Mutating a nanobody against the flagellar secretion chaperone FliS

The site on FliS from Candidatus Brocadiales posed a problem of mixed chemistry. Its helices and loops set methionine, leucine and proline beside charges of both signs, so a binder had to cover apolar surface without stranding charged groups away from water.

Target sequence: MKPQKPDSYRKTQIETANPATLIIMLFDRAIALLDKAKKEIQEKDYEQKGYSLTKANEIIAELASSLDMEKGGEIATSLKRLYGFVIQQILDADMNLNTNAIDNAKKVVSELRESWASIKDNPDAVPQNSDNTTSNVDLSG

Starting nanobody: EVQLVESGGGLVQAGGSLRLSCVASGITIEHDQLAWYRQPPGNERDWVATIFREYKYYADSVKGRFTVSRDNAKNTLYLQMNSLEPEDTATYYCWDEDNEIWGQGTLVTVSS

Structures and outcomes alike were computed rather than measured, each effect coming from a comparison of predicted interfaces. Numbering ran sequentially along each chain, without an antibody scheme. Each mutant was made from, and compared with, the best binder so far, the incumbent.

1. R53G and Y57F altered CDR2, where Arg53 formed a salt bridge with target Asp28 and Tyr57 packed against target Met25. With both, predicted affinity stayed about where it was, and the starting design remained the incumbent. Gly53 made no steady contact, while Phe57 covered target Thr21, Leu22 and Met25. Wider apolar contact may have offset the lost bridge.

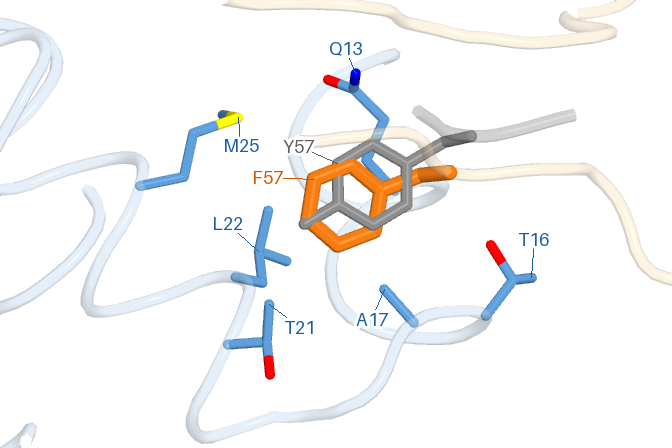
Y57F beside target Thr21, Leu22 and Met25, with the old side chain gray, the new one orange and target residues blue. Dashes in these pictures mark polar contacts in a single prediction; the discussion ignores those that don't recur across predictions.

2. T50M replaced a CDR2 threonine that had no steady target contact. The model estimated that it greatly boosted binding, and it became the incumbent. Met50 packed on target Tyr9 and the pose shifted, bringing binder Asp32 to target Lys36 and binder Tyr57 to target Ile14 and Leu22. The longer side chain probably filled a gap in this arrangement.

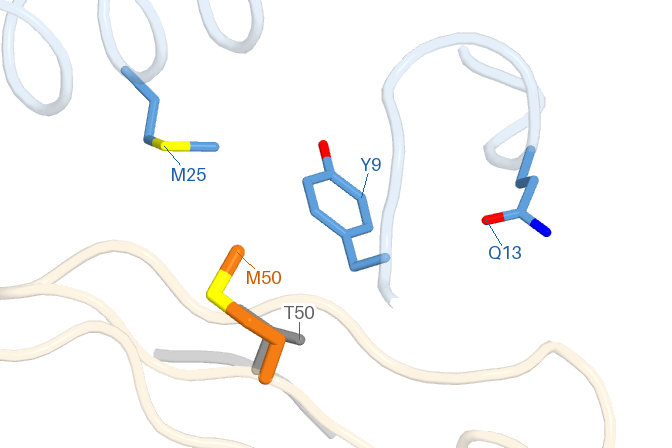
T50M with target Tyr9, Gln13 and Met25.

3. D32R reversed a CDR1 charge paired with target Lys36, and Y58F changed a CDR2 residue without steady contact. When both entered the binder, predicted affinity fell steeply. No reliable pose emerged. Repulsion between arginine and the target lysine was plausible, although neither mutation was tested alone.

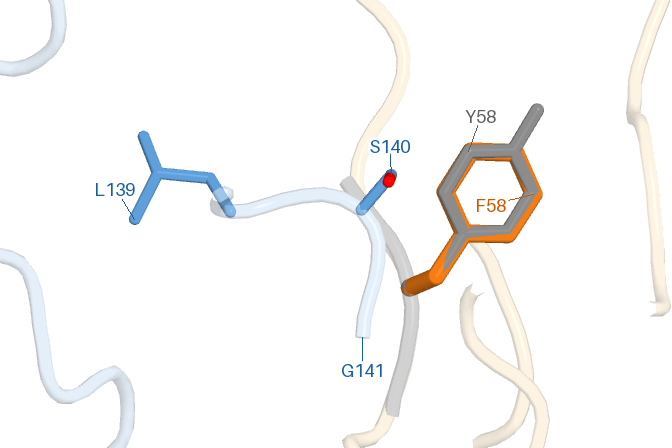
Y58F, overlaid on the earlier pose, with target Leu139, Ser140 and Gly141.

4. Y58W enlarged the same tyrosine, while W95R replaced a CDR3 tryptophan resting on target Lys5 and Pro6. The pair greatly underperformed the incumbent in prediction, and the binder's placement became uncertain. Arginine may have traded a broad packing surface for an unwelcome positive charge beside the target lysine.

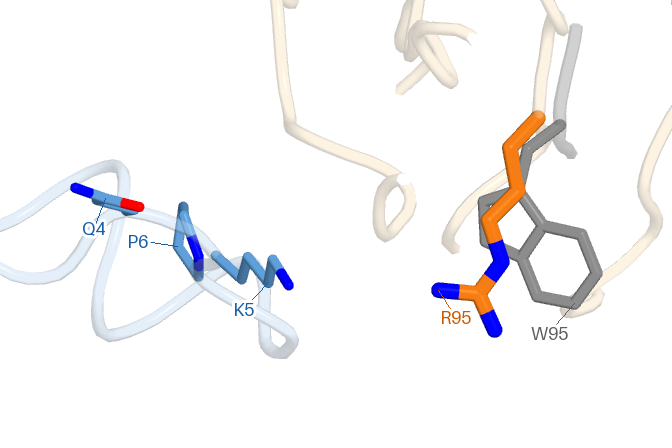
W95R with target Gln4, Lys5 and Pro6.

5. Y55K replaced a CDR2 tyrosine that packed on target Met25 and Asp28 and hydrogen-bonded to the latter. With lysine, modelled affinity dropped sharply. No dependable pose remained, suggesting that a flexible cation could not stand in for the tyrosine here, despite the nearby acid.

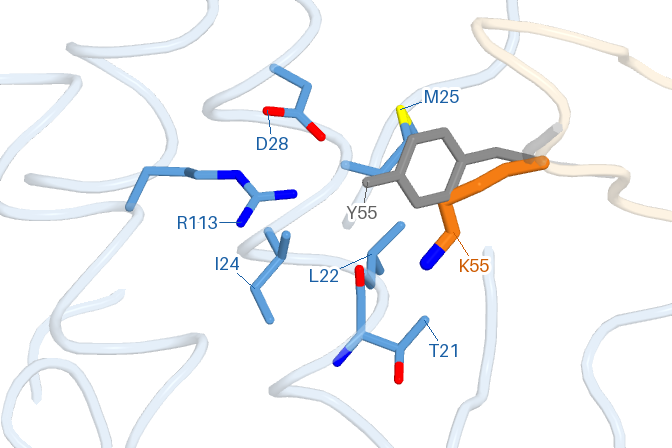
Y55K, overlaid on the earlier pose, with target Met25, Asp28 and their neighbours.

6. Y57N removed a ring lying on target Ile14, Leu22 and Met25, and N99D altered a CDR3 residue grazing target Gln48. The model estimated that they greatly diminished binding. Asn57 hydrogen-bonded to the backbone of target Gln13, while Asp99 paired with target Lys36 but approached target Glu40. Lost apolar packing and charge repulsion could both have contributed.

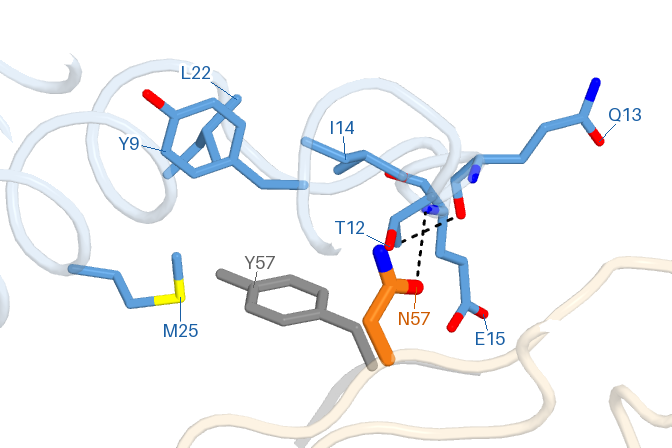
Y57N with target Gln13, Ile14, Leu22, Met25 and their neighbours.

7. Y55F deleted only the hydroxyl that hydrogen-bonded to target Asp28. When it was introduced, predicted affinity fell steeply. The model could not place the binder reliably. A ring here apparently needed its hydroxyl in this background, perhaps to avoid shielding the target's carboxylate from water without offering a partner.

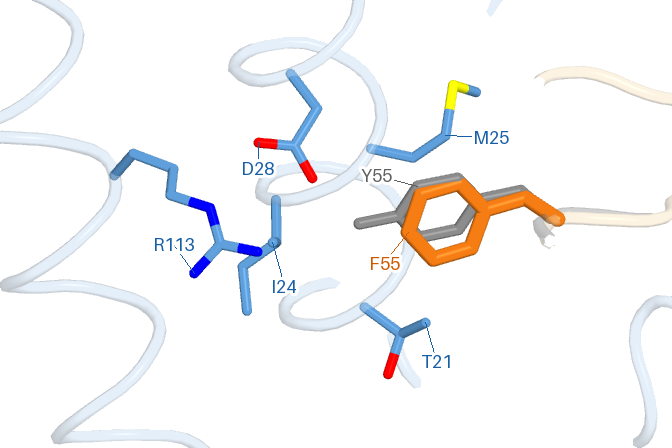
Y55F, overlaid on the earlier pose, with target Met25, Asp28 and their neighbours.

8. Q33W replaced a CDR1 glutamine that packed against and hydrogen-bonded to target Arg29, and E97D shortened a CDR3 acid that only brushed target Arg29 and Lys55. The pair outperformed the incumbent in prediction and succeeded it. In a shifted pose, Trp33 covered target Ser8, Tyr9, Met25, Leu26 and Arg29. Asp97 bridged to target Arg29, hydrogen-bonded to Ser8 and Tyr9, and packed on Lys55. Apolar burial and charge pairing probably both helped.

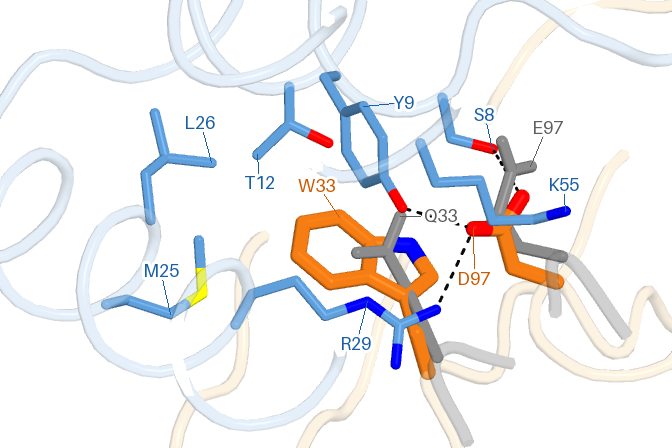
Q33W and E97D with target Ser8, Tyr9, Met25, Leu26, Arg29 and Lys55.

9. D97E lengthened the acid engaging target Ser8, Tyr9, Arg29 and Lys55, while D98Y removed its neighbour's salt bridges to target Arg29 and Lys36. With both, computed affinity dropped sharply. No trustworthy pose was found, possibly because both CDR3 partners of the target arginine had been disturbed.

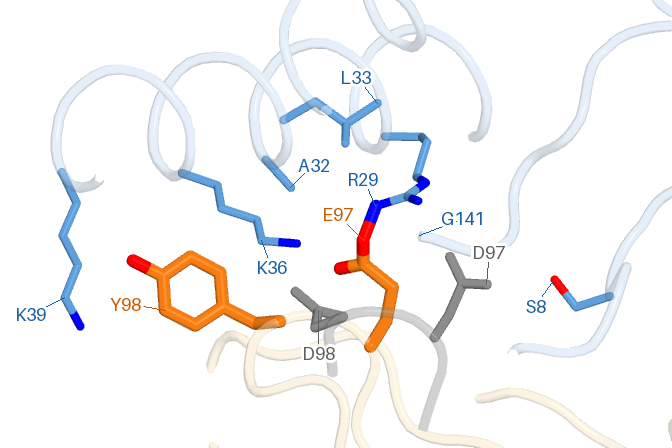
D97E and D98Y with target Ser8, Arg29, Lys36 and their neighbours.

10. R53V removed the salt bridge to target Asp28, and D98N neutralized the acid facing target Arg29 and Lys36. The model estimated that they greatly weakened binding, and it gave no reliable pose. Since Arg53 had been replaced in the first mutant without net cost, the lost negative charge was the likelier, though unproven, cause.

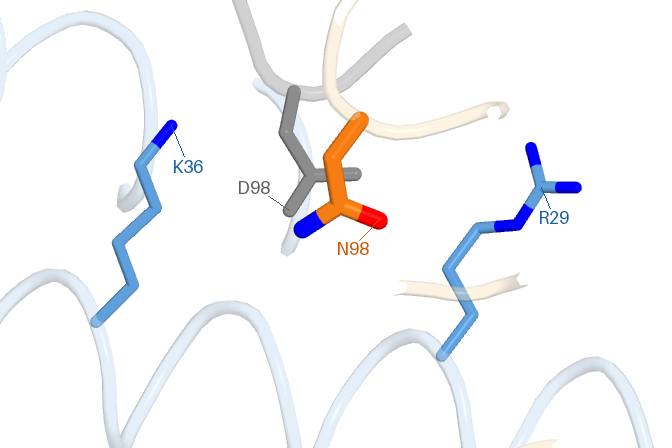
D98N with target Arg29 and Lys36.

11. R53H again changed the partner of target Asp28, while E100V removed a CDR3 glutamate bridging target Lys5 and Lys55. When both were introduced, predicted affinity fell steeply. The pose was unresolved. Valine could compensate neither target lysine, a likely cost that could not be separated from the histidine's effect.

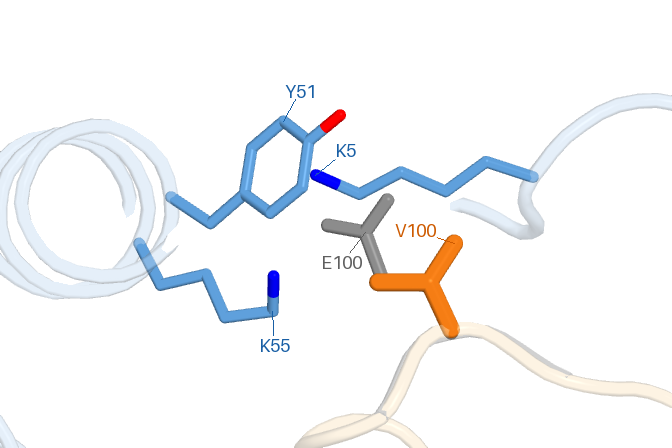
E100V, overlaid on the earlier pose, with target Lys5, Tyr51 and Lys55.

12. D97E, now alone, extended the aspartate that bridged to target Arg29 and hydrogen-bonded to Ser8 and Tyr9. It underperformed the incumbent in prediction. Glu97 still packed on target Lys55 but exchanged those bonds for a bridge to target Arg10, suggesting that reach mattered as well as charge. The milder loss implied that D98Y had added harm in the ninth mutant.

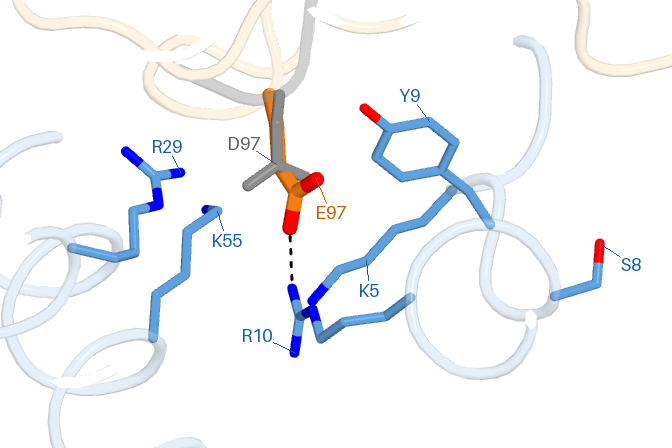
D97E with target Ser8, Tyr9, Arg10, Arg29 and Lys55.

13. Y55G and Y57V removed two CDR2 rings. Tyr55 had touched target Thr21, Met25 and Asp28, and Tyr57 target Thr12, Thr16, Leu22 and Met25, each making a hydrogen bond. With both mutations, predicted affinity rose, giving a new incumbent. Gly55 scarcely met the target, while Val57 packed on target Thr21, Leu22 and Met25. Binder Trp33 gained target Leu22, and framework Asp46 and Trp47 bonded to target Lys11 and Glu15, respectively. Smaller residues may have allowed closer seating, and glycine, unlike phenylalanine, would leave target Asp28 open to water.

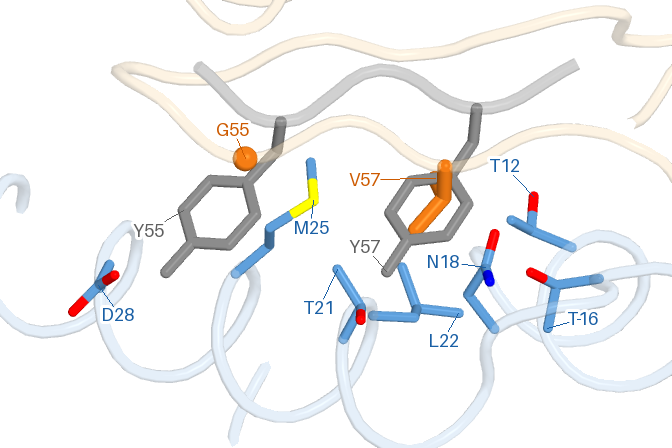
Y55G and Y57V with target Thr21, Leu22, Met25, Asp28 and their neighbours.

14. H31D changed a CDR1 residue without steady contact, and K56T a CDR2 lysine skimming target Asn18, Thr21 and Met25. The model estimated little change in binding, so the incumbent stood. Asp31 remained unengaged and Thr56 marginal, as might be expected at the interface's edge.

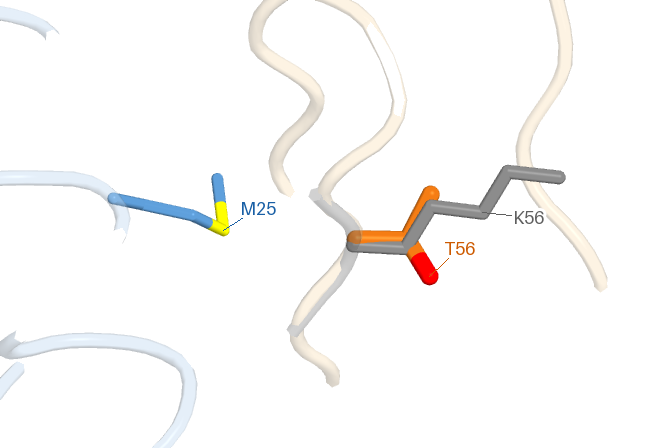
K56T with target Met25.

15. M50T reverted the methionine, now packed on target Thr12, and R53Q replaced an arginine that by then only grazed target Asp28 and Ala32. When both were introduced, predicted affinity rose, and this mutant became the incumbent. Thr50 brushed target Met25, Gln53 stayed marginal, and binder Trp47 lost its hydrogen bond to target Glu15. These contacts did not explain the gain, though Trp33, which also reached target Tyr9, may have made the methionine dispensable.

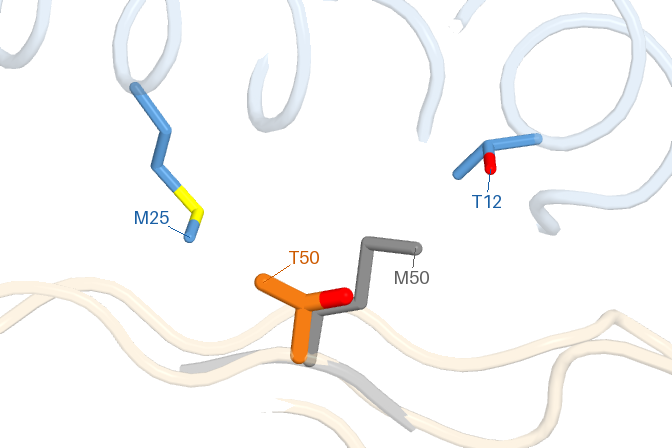
M50T with target Thr12 and Met25.

16. E54D shortened a CDR2 acid lacking steady contact, and K56S replaced the lysine skimming target Thr21 and Met25. The pair greatly underperformed the incumbent in prediction and yielded no dependable pose. Contacts offered no explanation; a changed loop conformation beside binder Gly55 was one possibility.

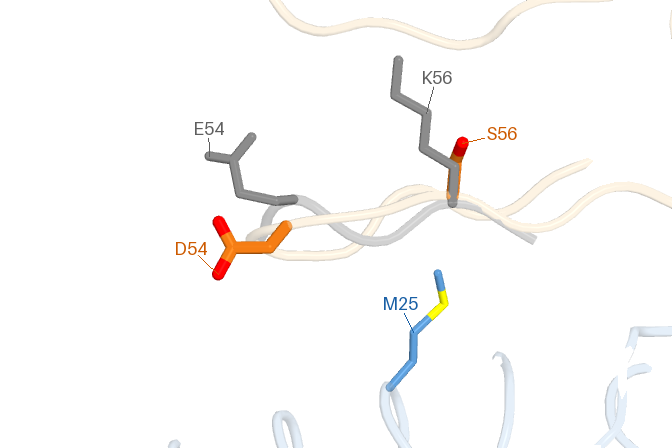
E54D and K56S with target Met25.

17. F52N removed a CDR2 ring packed on target Asp28 and Arg29, while Y58R replaced a tyrosine now making backbone hydrogen bonds with target Thr16 and Ala17. With both, modelled affinity dropped sharply. Asn52 packed on target Met25, Arg58 merely brushed target Ala17, and binder Glu54 came near target Asp28. Lost packing, lost hydrogen bonds and repulsion may all have contributed.

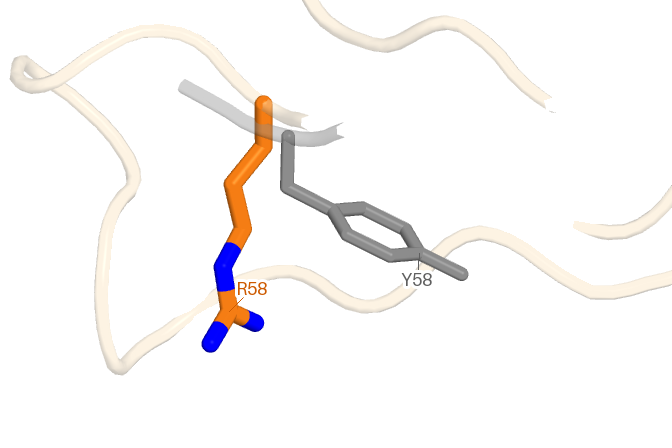
Y58R, with no target residue close enough to be drawn.

The fifteenth mutant was the best overall, carrying Q33W, R53Q, Y55G, Y57V and E97D. Its interface was confidently modelled, and its predicted binding far exceeded that of the start.

Final nanobody: EVQLVESGGGLVQAGGSLRLSCVASGITIEHDWLAWYRQPPGNERDWVATIFQEGKVYADSVKGRFTVSRDNAKNTLYLQMNSLEPEDTATYYCWDDDNEIWGQGTLVTVSS

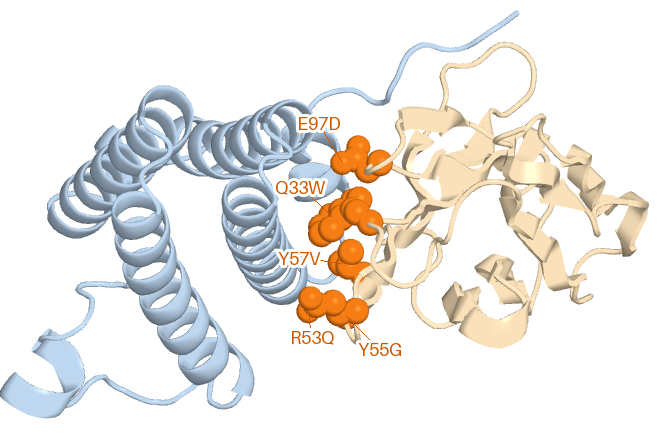
The final complex, with the target pale blue, the binder pale orange and side chains differing from the start as orange spheres.

The predictions favored apolar cover for the target's helical patch: binder Trp33 over target Tyr9, Leu22, Met25 and Leu26, with compact Val57 alongside and Gly55 nearby. They also favored acids in CDR3, with Asp97 and Asp98 facing target Arg29, and Asp97 and Glu100 facing target Lys55. Binder aromatics supplied the rest: Tyr37, Trp95 and Trp102 around target Pro6, Trp47 against target Thr12, Glu15 and Thr16, Phe52 on target Asp28 and Arg29, and Tyr58 bonded to the target loop at Thr16 and Ala17.

Among single mutations, the predictions disfavored lengthening binder Asp97 and replacing Tyr55 with lysine or phenylalanine. Paired mutations argued, less directly, against removing the acid at binder position 98 or 100 and against polar replacements at 52, 57 or 95. Binder position 50 depended on its surroundings, and even residues with little contact could not be assumed free to change.